User: How does this nanobody sit on its target, the THD domain of bovine lymphotoxin-alpha?

Target: PAAHLVGDPSTQDSLRWRANTDRAFLRHGFSLSNNSLLVPTSGLYFVYSQVVFSGRGCFPRATPTPLYLAHEVQLFSPQYPFHVPLLSAQKSVCPGPQGPWVRSVYQGAVFLLTRGDQLSTHTDGISHLLLSPSSVFFGAFAL

Starting nanobody: EVQLVESGGGLVQPGGSLRLSCAASGFTVSSVLMSWVRQAPGKGLEWIGEIRSDGYIKYNPSLKSLVTISRDNSKNTLYLQMNSLRAEDTATYYCTAPEIGLLLGPIRGFYWGQGTTVTVSS

Predicted structure:
Amino acid sequence: PAAHLVGDPSTQDSLRWRANTDRAFLRHGFSLSNNSLLVPTSGLYFVYSQVVFSGRGCFPRATPTPLYLAHEVQLFSPQYPFHVPLLSAQKSVCPGPQGPWVRSVYQGAVFLLTRGDQLSTHTDGISHLLLSPSSVFFGAFAL
Amino acid sequence: EVQLVESGGGLVQPGGSLRLSCAASGFTVSSVLMSWVRQAPGKGLEWIGEIRSDGYIKYNPSLKSLVTISRDNSKNTLYLQMNSLRAEDTATYYCTAPEIGLLLGPIRGFYWGQGTTVTVSS
Repeated sequence: PAAHLVGDPSTQDSLRWRANTDRAFLRHGFSLSNNSLLVPTSGLYFVYSQVVFSGRGCFPRATPTPLYLAHEVQLFSPQYPFHVPLLSAQKSVCPGPQGPWVRSVYQGAVFLLTRGDQLSTHTDGISHLLLSPSSVFFGAFAL
Repeated sequence: EVQLVESGGGLVQPGGSLRLSCAASGFTVSSVLMSWVRQAPGKGLEWIGEIRSDGYIKYNPSLKSLVTISRDNSKNTLYLQMNSLRAEDTATYYCTAPEIGLLLGPIRGFYWGQGTTVTVSS
């Protein structure tokens, strides 16, 4: 089983995953439902995701507060009623003034998954995403 | 042989504080994700927050100012400190842990305690 999803550029206020383009696919039983990948068979899977954040600049403020960006890949198993983080990464930007900036976050690792598990993502900093199929993607494949 | 036992609940006045404990046996609290959840009478489960194996703590944004999660690895115990309690905080409080192996194996099940009841009332 294998899946590769890309971000939907038509939704600027959320990160929606899609499989219905020539840059994305679902194979051998993977399905996409409720913005989540449904694991079709138990086994070892490589799970990965990338997002790219950007901004026009960081300007002086009376109370300087860093912008915290985050991206997680989460597991929802039928055996546990809450999401469990599998991959988690955070970036901070704009502790002070700076010009245009870009931050990339790529994560991947191997996990033992069970049929019926759901893989999803959570992102802080949606308004900064560069929604391109080569930049924002989410997938898994069986080993 | 895995057990989670919550304690520290009881009757407390509005504005009061309470610290709940979750004693774990059969596994090490620092080796897995652990969470606090609550269930008010007639309501569904509400996630309060979690502490991850690396010590990172994440809270429900609506409760973040009212609660503090900590753990004492020497006592194998998880804590929930609650402050400025209100009537709507009346609930049964549970600690939970998914069954996960050292290499982030599959969730085979999930451990609950029997809960400890907190009643906020004058």

Expert: Its framework residues Val37, Leu45 and Trp47 surround target Phe82, while CDR3's Thr96, Pro98, Ile107 and Phe110 gather around Tyr80 in the same target loop. Binder Arg52 forms a salt bridge with target Glu72, and binder Pro106 rests on target Leu112. Numbering is sequential along each chain. Every structure and outcome here is computed, not measured.

User: With that as the parent sequence, what about changing the nanobody's isoleucine 100 to threonine and phenylalanine 110 to isoleucine?

Expert: Computed binding goes down, and no reliable pose emerges. Losing the aromatic ring against target Tyr80 may contribute.

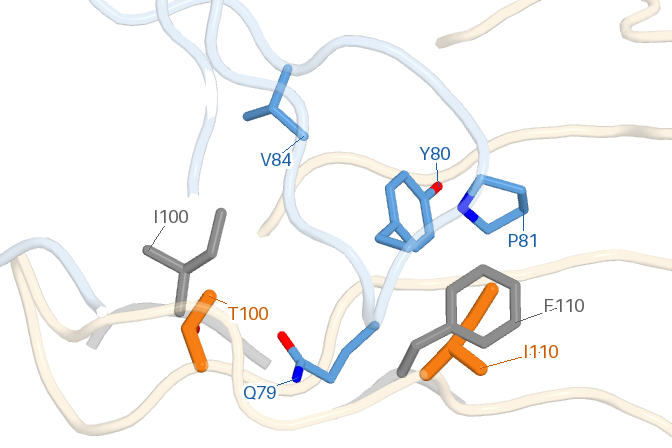
The Thr100 and Ile110 substitutions near target Tyr80 and Val84, with old side chains gray, new ones orange and target residues blue. Dashes in these pictures mark polar contacts in a single prediction; the text follows the consensus of the predictions, so the two can differ.

User: Leucine 104 to lysine, glycine 105 to valine and phenylalanine 110 to histidine?

Expert: This mutant is a far poorer predicted binder, of uncertain placement. The first two positions only grazed target Leu112, and Phe110 is again replaced, but the effects cannot be separated.

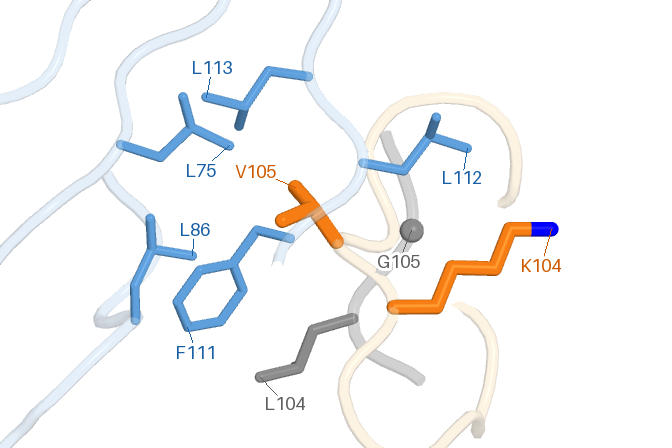
The Lys104 and Val105 substitutions near target Phe111 and Leu112.

User: Arginine 52 to serine, proline 106 to arginine and isoleucine 107 to proline?

Expert: It underperforms badly in silico, with no dependable pose. All three original residues touched the target, and serine cannot keep the salt bridge to target Glu72.

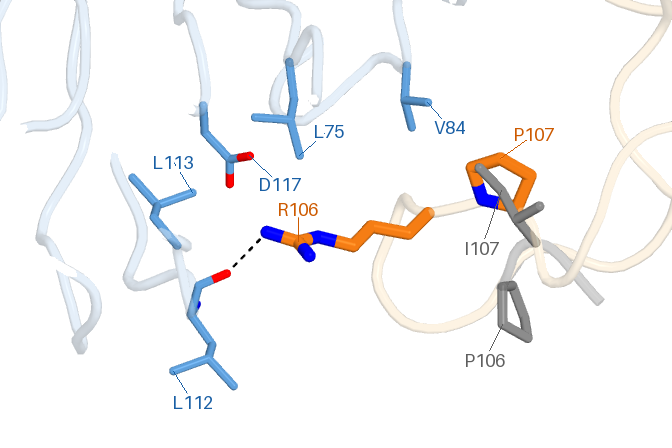
The Arg106 and Pro107 substitutions near target Val84 and Leu112, with the old binder overlaid on the new pose.

User: Lysine 58 to arginine and isoleucine 100 to alanine?

Expert: Computed binding falls sharply and the pose becomes uncertain. The original residues merely brushed target Glu72 and Val84, so contacts don't explain this.

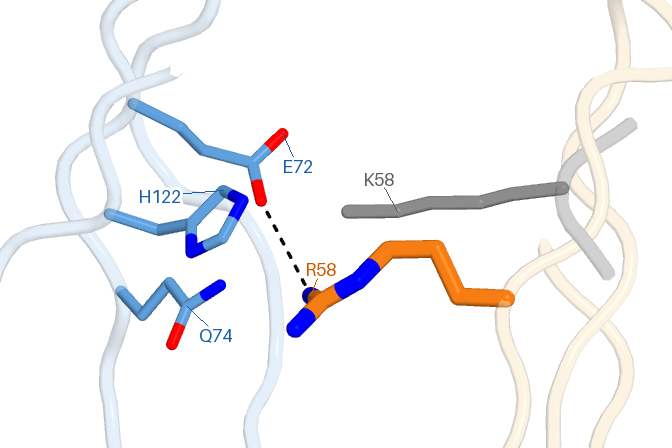
The Arg58 substitution near target Glu72.

User: Leucine 33 to aspartate, lysine 58 to arginine and proline 98 to phenylalanine?

Expert: It is far inferior by the score and cannot be placed reliably. Binder Leu33 lay beside target Val84 and Pro85, nonpolar surroundings that may suit a charge poorly.

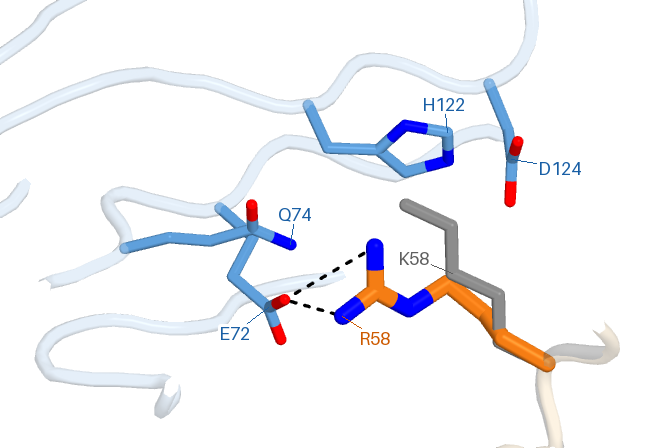
The Arg58 substitution near target Glu72 and Gln74, with the old binder overlaid on the new pose.

User: Valine 29 to isoleucine, arginine 52 to tyrosine and lysine 58 to arginine?

Expert: This is a much poorer predicted binder, lacking a trustworthy pose. Removing the charge that paired with target Glu72 is one possible cause.

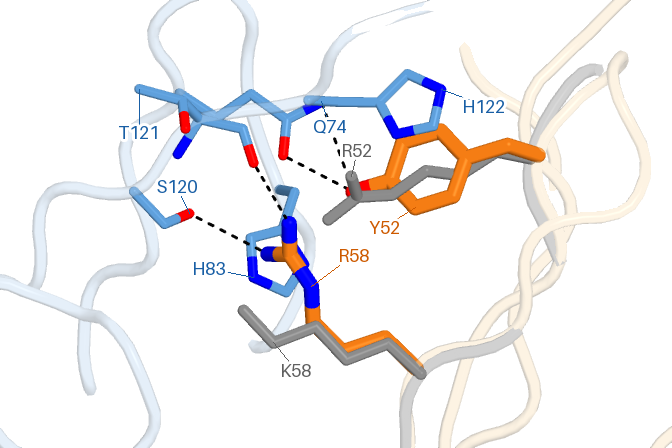
The Tyr52 and Arg58 substitutions near target Gln74 and His83, with the old binder overlaid on the new pose.

User: Glycine 101 to glutamine and proline 106 to leucine?

Expert: Computed binding is about unchanged, so the parent sequence stays. The pose shifts, Leu106 spreads across target Val110, Phe111 and Leu112, and Gln101 grazes that leucine, without net benefit.

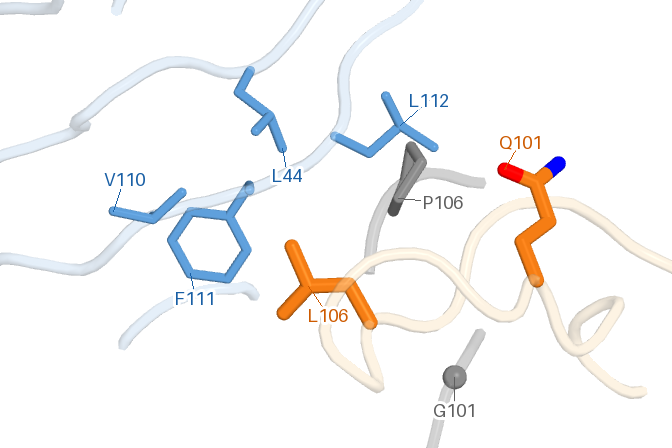
The Gln101 and Leu106 substitutions near target Val110, Phe111 and Leu112, with the old binder overlaid on the new pose.

User: Lysine 58 to arginine and proline 98 to phenylalanine?

Expert: This mutant is a far better predicted binder and becomes the parent sequence. Position 98 trades target Tyr80 for Leu75 and Val84, a hydrophobic patch that plausibly suits the larger ring; Arg58 makes no stable contact. The same pair fared badly with Asp33, which singles out that aspartate as harmful.

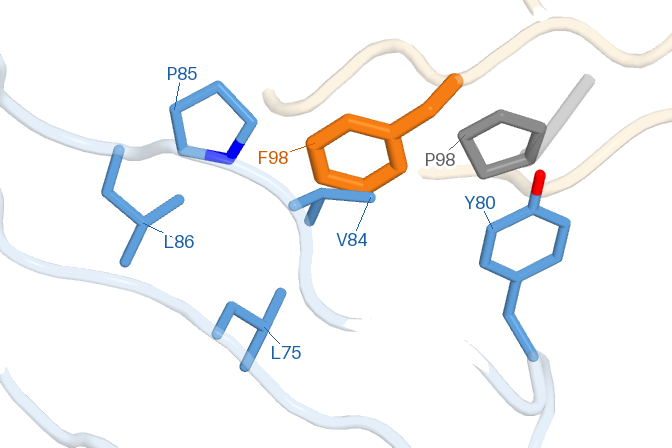
The Phe98 substitution near target Leu75, Tyr80 and Val84.

User: Glycine 101 to glutamine and leucine 102 to glycine?

Expert: Computed binding goes up, and both substitutions carry forward. Gln101 hydrogen-bonds to the backbone of target Val110 and lies against target Phe111, while position 102 loses only a marginal contact. Gln101 brought no gain alongside Leu106, so context seems to matter.

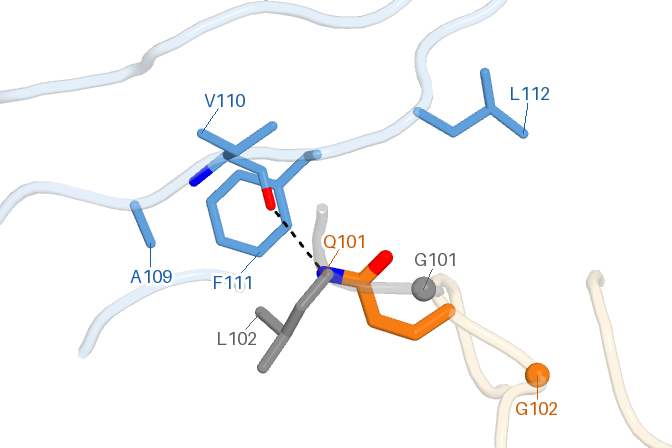
The Gln101 and Gly102 substitutions near target Val110 and Phe111.

User: Valine 29 to isoleucine, tyrosine 56 to isoleucine and isoleucine 100 to alanine?

Expert: It is slightly superior by the score and becomes the parent sequence. Ala100 gives up target Leu86, keeps Phe111 and gains a backbone-to-backbone hydrogen bond with target Leu112. Ile29 and Ile56 make no lasting contact. Binder Ser35 and Val37 engage target Tyr80, though Gln101 loses its hydrogen bond. Alanine may allow a closer approach in this remodelled CDR3, despite its poor earlier showing.

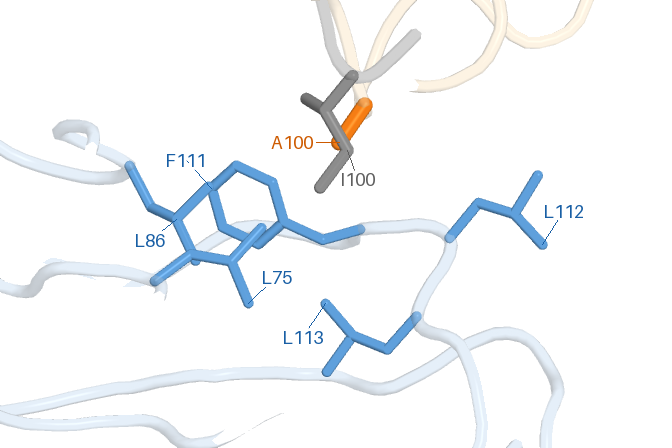
The Ala100 substitution near target Leu86, Phe111 and Leu112.

User: Arginine 52 to tyrosine, serine 53 to aspartate and isoleucine 56 to arginine?

Expert: The mutant underperforms in silico. The salt bridge from position 52 to target Glu72 becomes a hydrogen bond, and binder Ser35 and Val37 leave target Tyr80. Arg56's new bond to target Ser88 apparently cannot compensate.

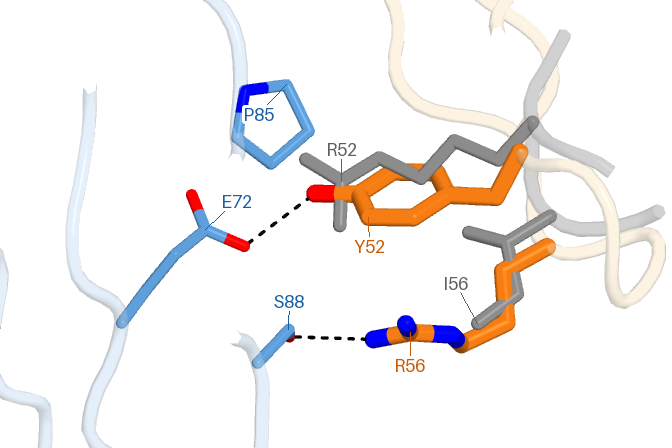
The Tyr52 and Arg56 substitutions near target Glu72, Pro85 and Ser88.

User: Arginine 52 to methionine and glutamine 101 to methionine?

Expert: It ties by the score and is not kept. The methionines preserve packing against target Pro85 and Phe111, and binder Arg58 gains a hydrogen bond to target Ser88. Arg52's salt bridge therefore looks dispensable here.

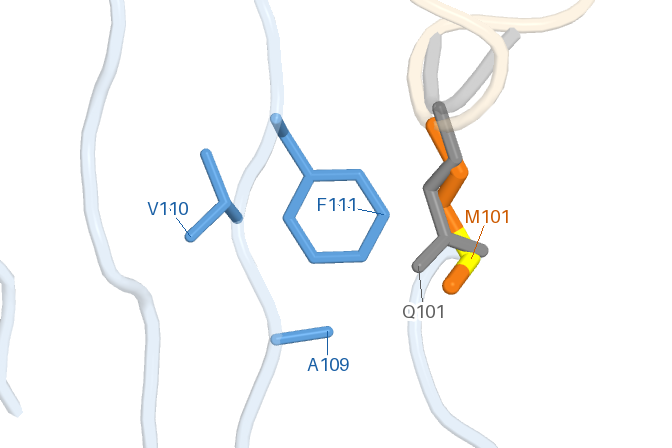
The Met101 substitution near target Val110 and Phe111.

User: Serine 35 to isoleucine, glutamate 50 to serine and threonine 96 to serine?

Expert: Computed binding drops steeply. At target Tyr80, Ile35 swaps a hydrogen bond for packing, while Ser96 keeps its bond but loses packing. Framework contacts with target Tyr80 and Phe82 also thin out, suggesting a disturbed fit around that loop.

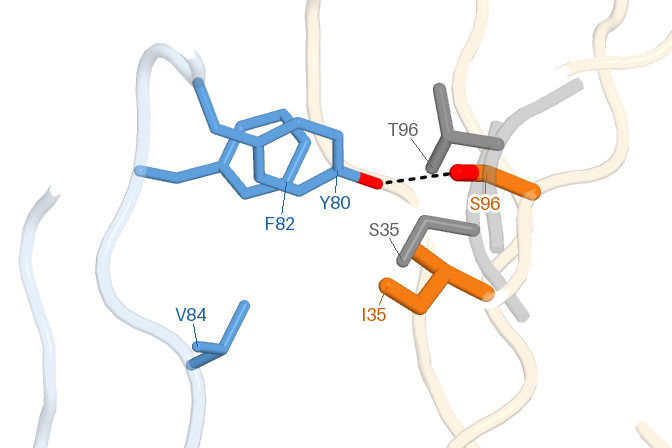
The Ile35 and Ser96 substitutions near target Tyr80 and Phe82.

User: Leucine 104 to phenylalanine and isoleucine 107 to proline?

Expert: Computed binding holds level, and the parent sequence stands. Neither original residue consistently touches the target, and Pro107 only skims target Leu112.

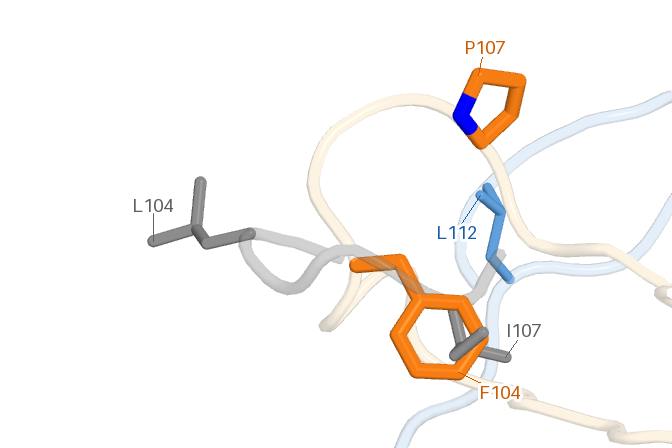
The Phe104 and Pro107 substitutions with target Leu112, the old binder overlaid on the new pose.

User: Serine 35 to methionine and phenylalanine 110 to threonine?

Expert: This is a far poorer predicted binder. Phe110 spanned target Leu75, Ser77, Tyr80 and Val84, whereas threonine reaches only Tyr80. Met35 presses against the target loop but loses serine's hydrogen bond. Either change could be responsible.

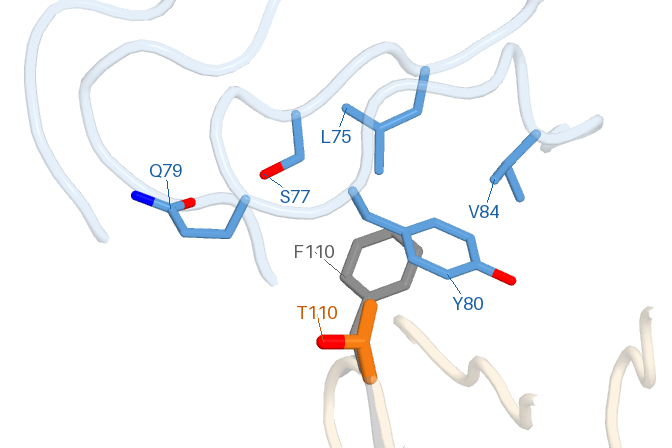
The Thr110 substitution near target Leu75, Ser77, Tyr80 and Val84.

User: Isoleucine 57 to leucine and isoleucine 107 to proline?

Expert: It roughly matches the parent sequence in silico and is not adopted. Neither position holds the target before or after, and contact changes elsewhere seem to balance.

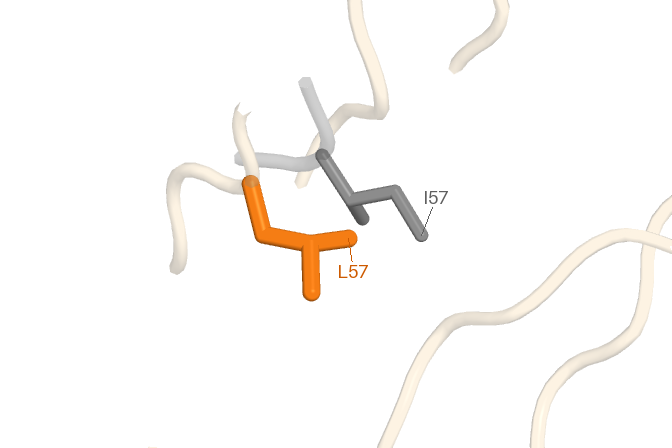
The Leu57 substitution, with no target residue close enough to draw.

User: Leucine 33 to methionine and alanine 100 to aspartate?

Expert: The mutant is inferior by the score. Met33 adds contact with target Pro85, but Asp100 loses the backbone bond to target Leu112 and puts a charge against target Phe111, probably at a cost.

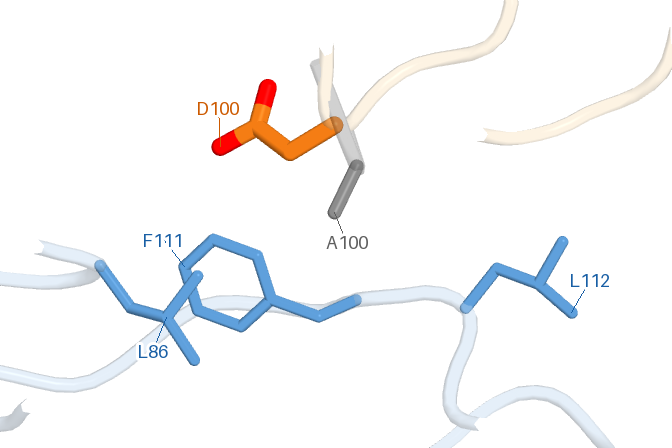
The Asp100 substitution near target Leu86, Phe111 and Leu112.

User: Isoleucine 56 to arginine and proline 106 to leucine?

Expert: Computed binding goes down slightly. Arg56 hydrogen-bonds to target Ser88, and Leu106 brushes target Leu44 and Leu112. However, binder Ser35 and Ala100 lose their hydrogen bonds, which may outweigh those gains.

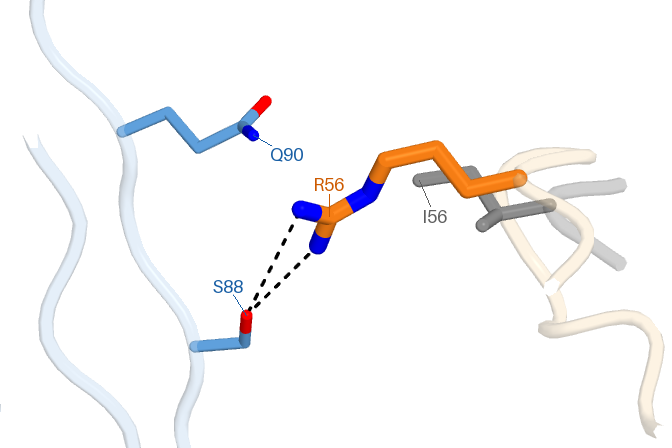
The Arg56 substitution near target Ser88 and Gln90.

User: Which design is best overall?

Expert: The best predicted binder is the current parent sequence: EVQLVESGGGLVQPGGSLRLSCAASGFTISSVLMSWVRQAPGKGLEWIGEIRSDGIIRYNPSLKSLVTISRDNSKNTLYLQMNSLRAEDTATYYCTAFEAQGLLGPIRGFYWGQGTTVTVSS

It carries Ile29, Ile56, Arg58, Phe98, Ala100, Gln101 and Gly102. It far outperforms the start in silico, with a confidently modelled interface.

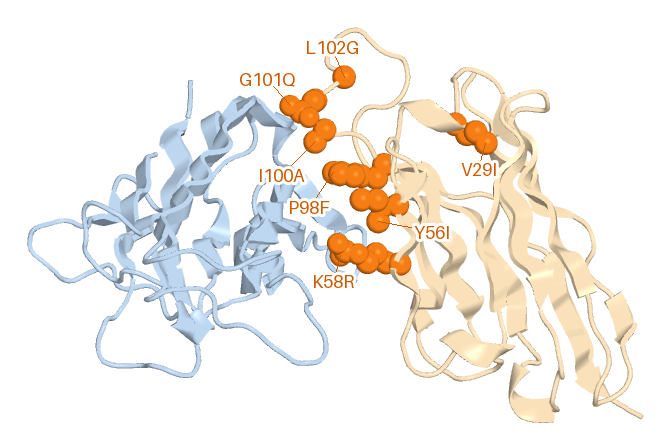
The final complex, with the target pale blue, the binder pale orange and side chains that differ from the start as orange spheres.

User: What does this target want from a binder?

Expert: The predictions favor a snug cradle for the target's Tyr80 and Phe82 loop: hydrophobic Val37, Leu45, Trp47 and Trp112 on the binder, with small hydrogen-bonding Ser35 and Thr96. They favor aromatic rings at binder positions 98 and 110 to cover target Leu75 and Val84. Along the target's Phe111 and Leu112 strand, the preferred design has a small, uncharged residue at binder position 100 and glutamine at 101, where methionine also appears tolerated.

Binder Arg52 and Arg58 pair with target Glu72, although a methionine at 52 that still rests on target Pro85 can serve. The predictions disfavor aspartate at binder position 33 and, judging from combined substitutions, aspartate at 100, tyrosine at 52, bulky residues at 35 and loss of the phenylalanine at 110.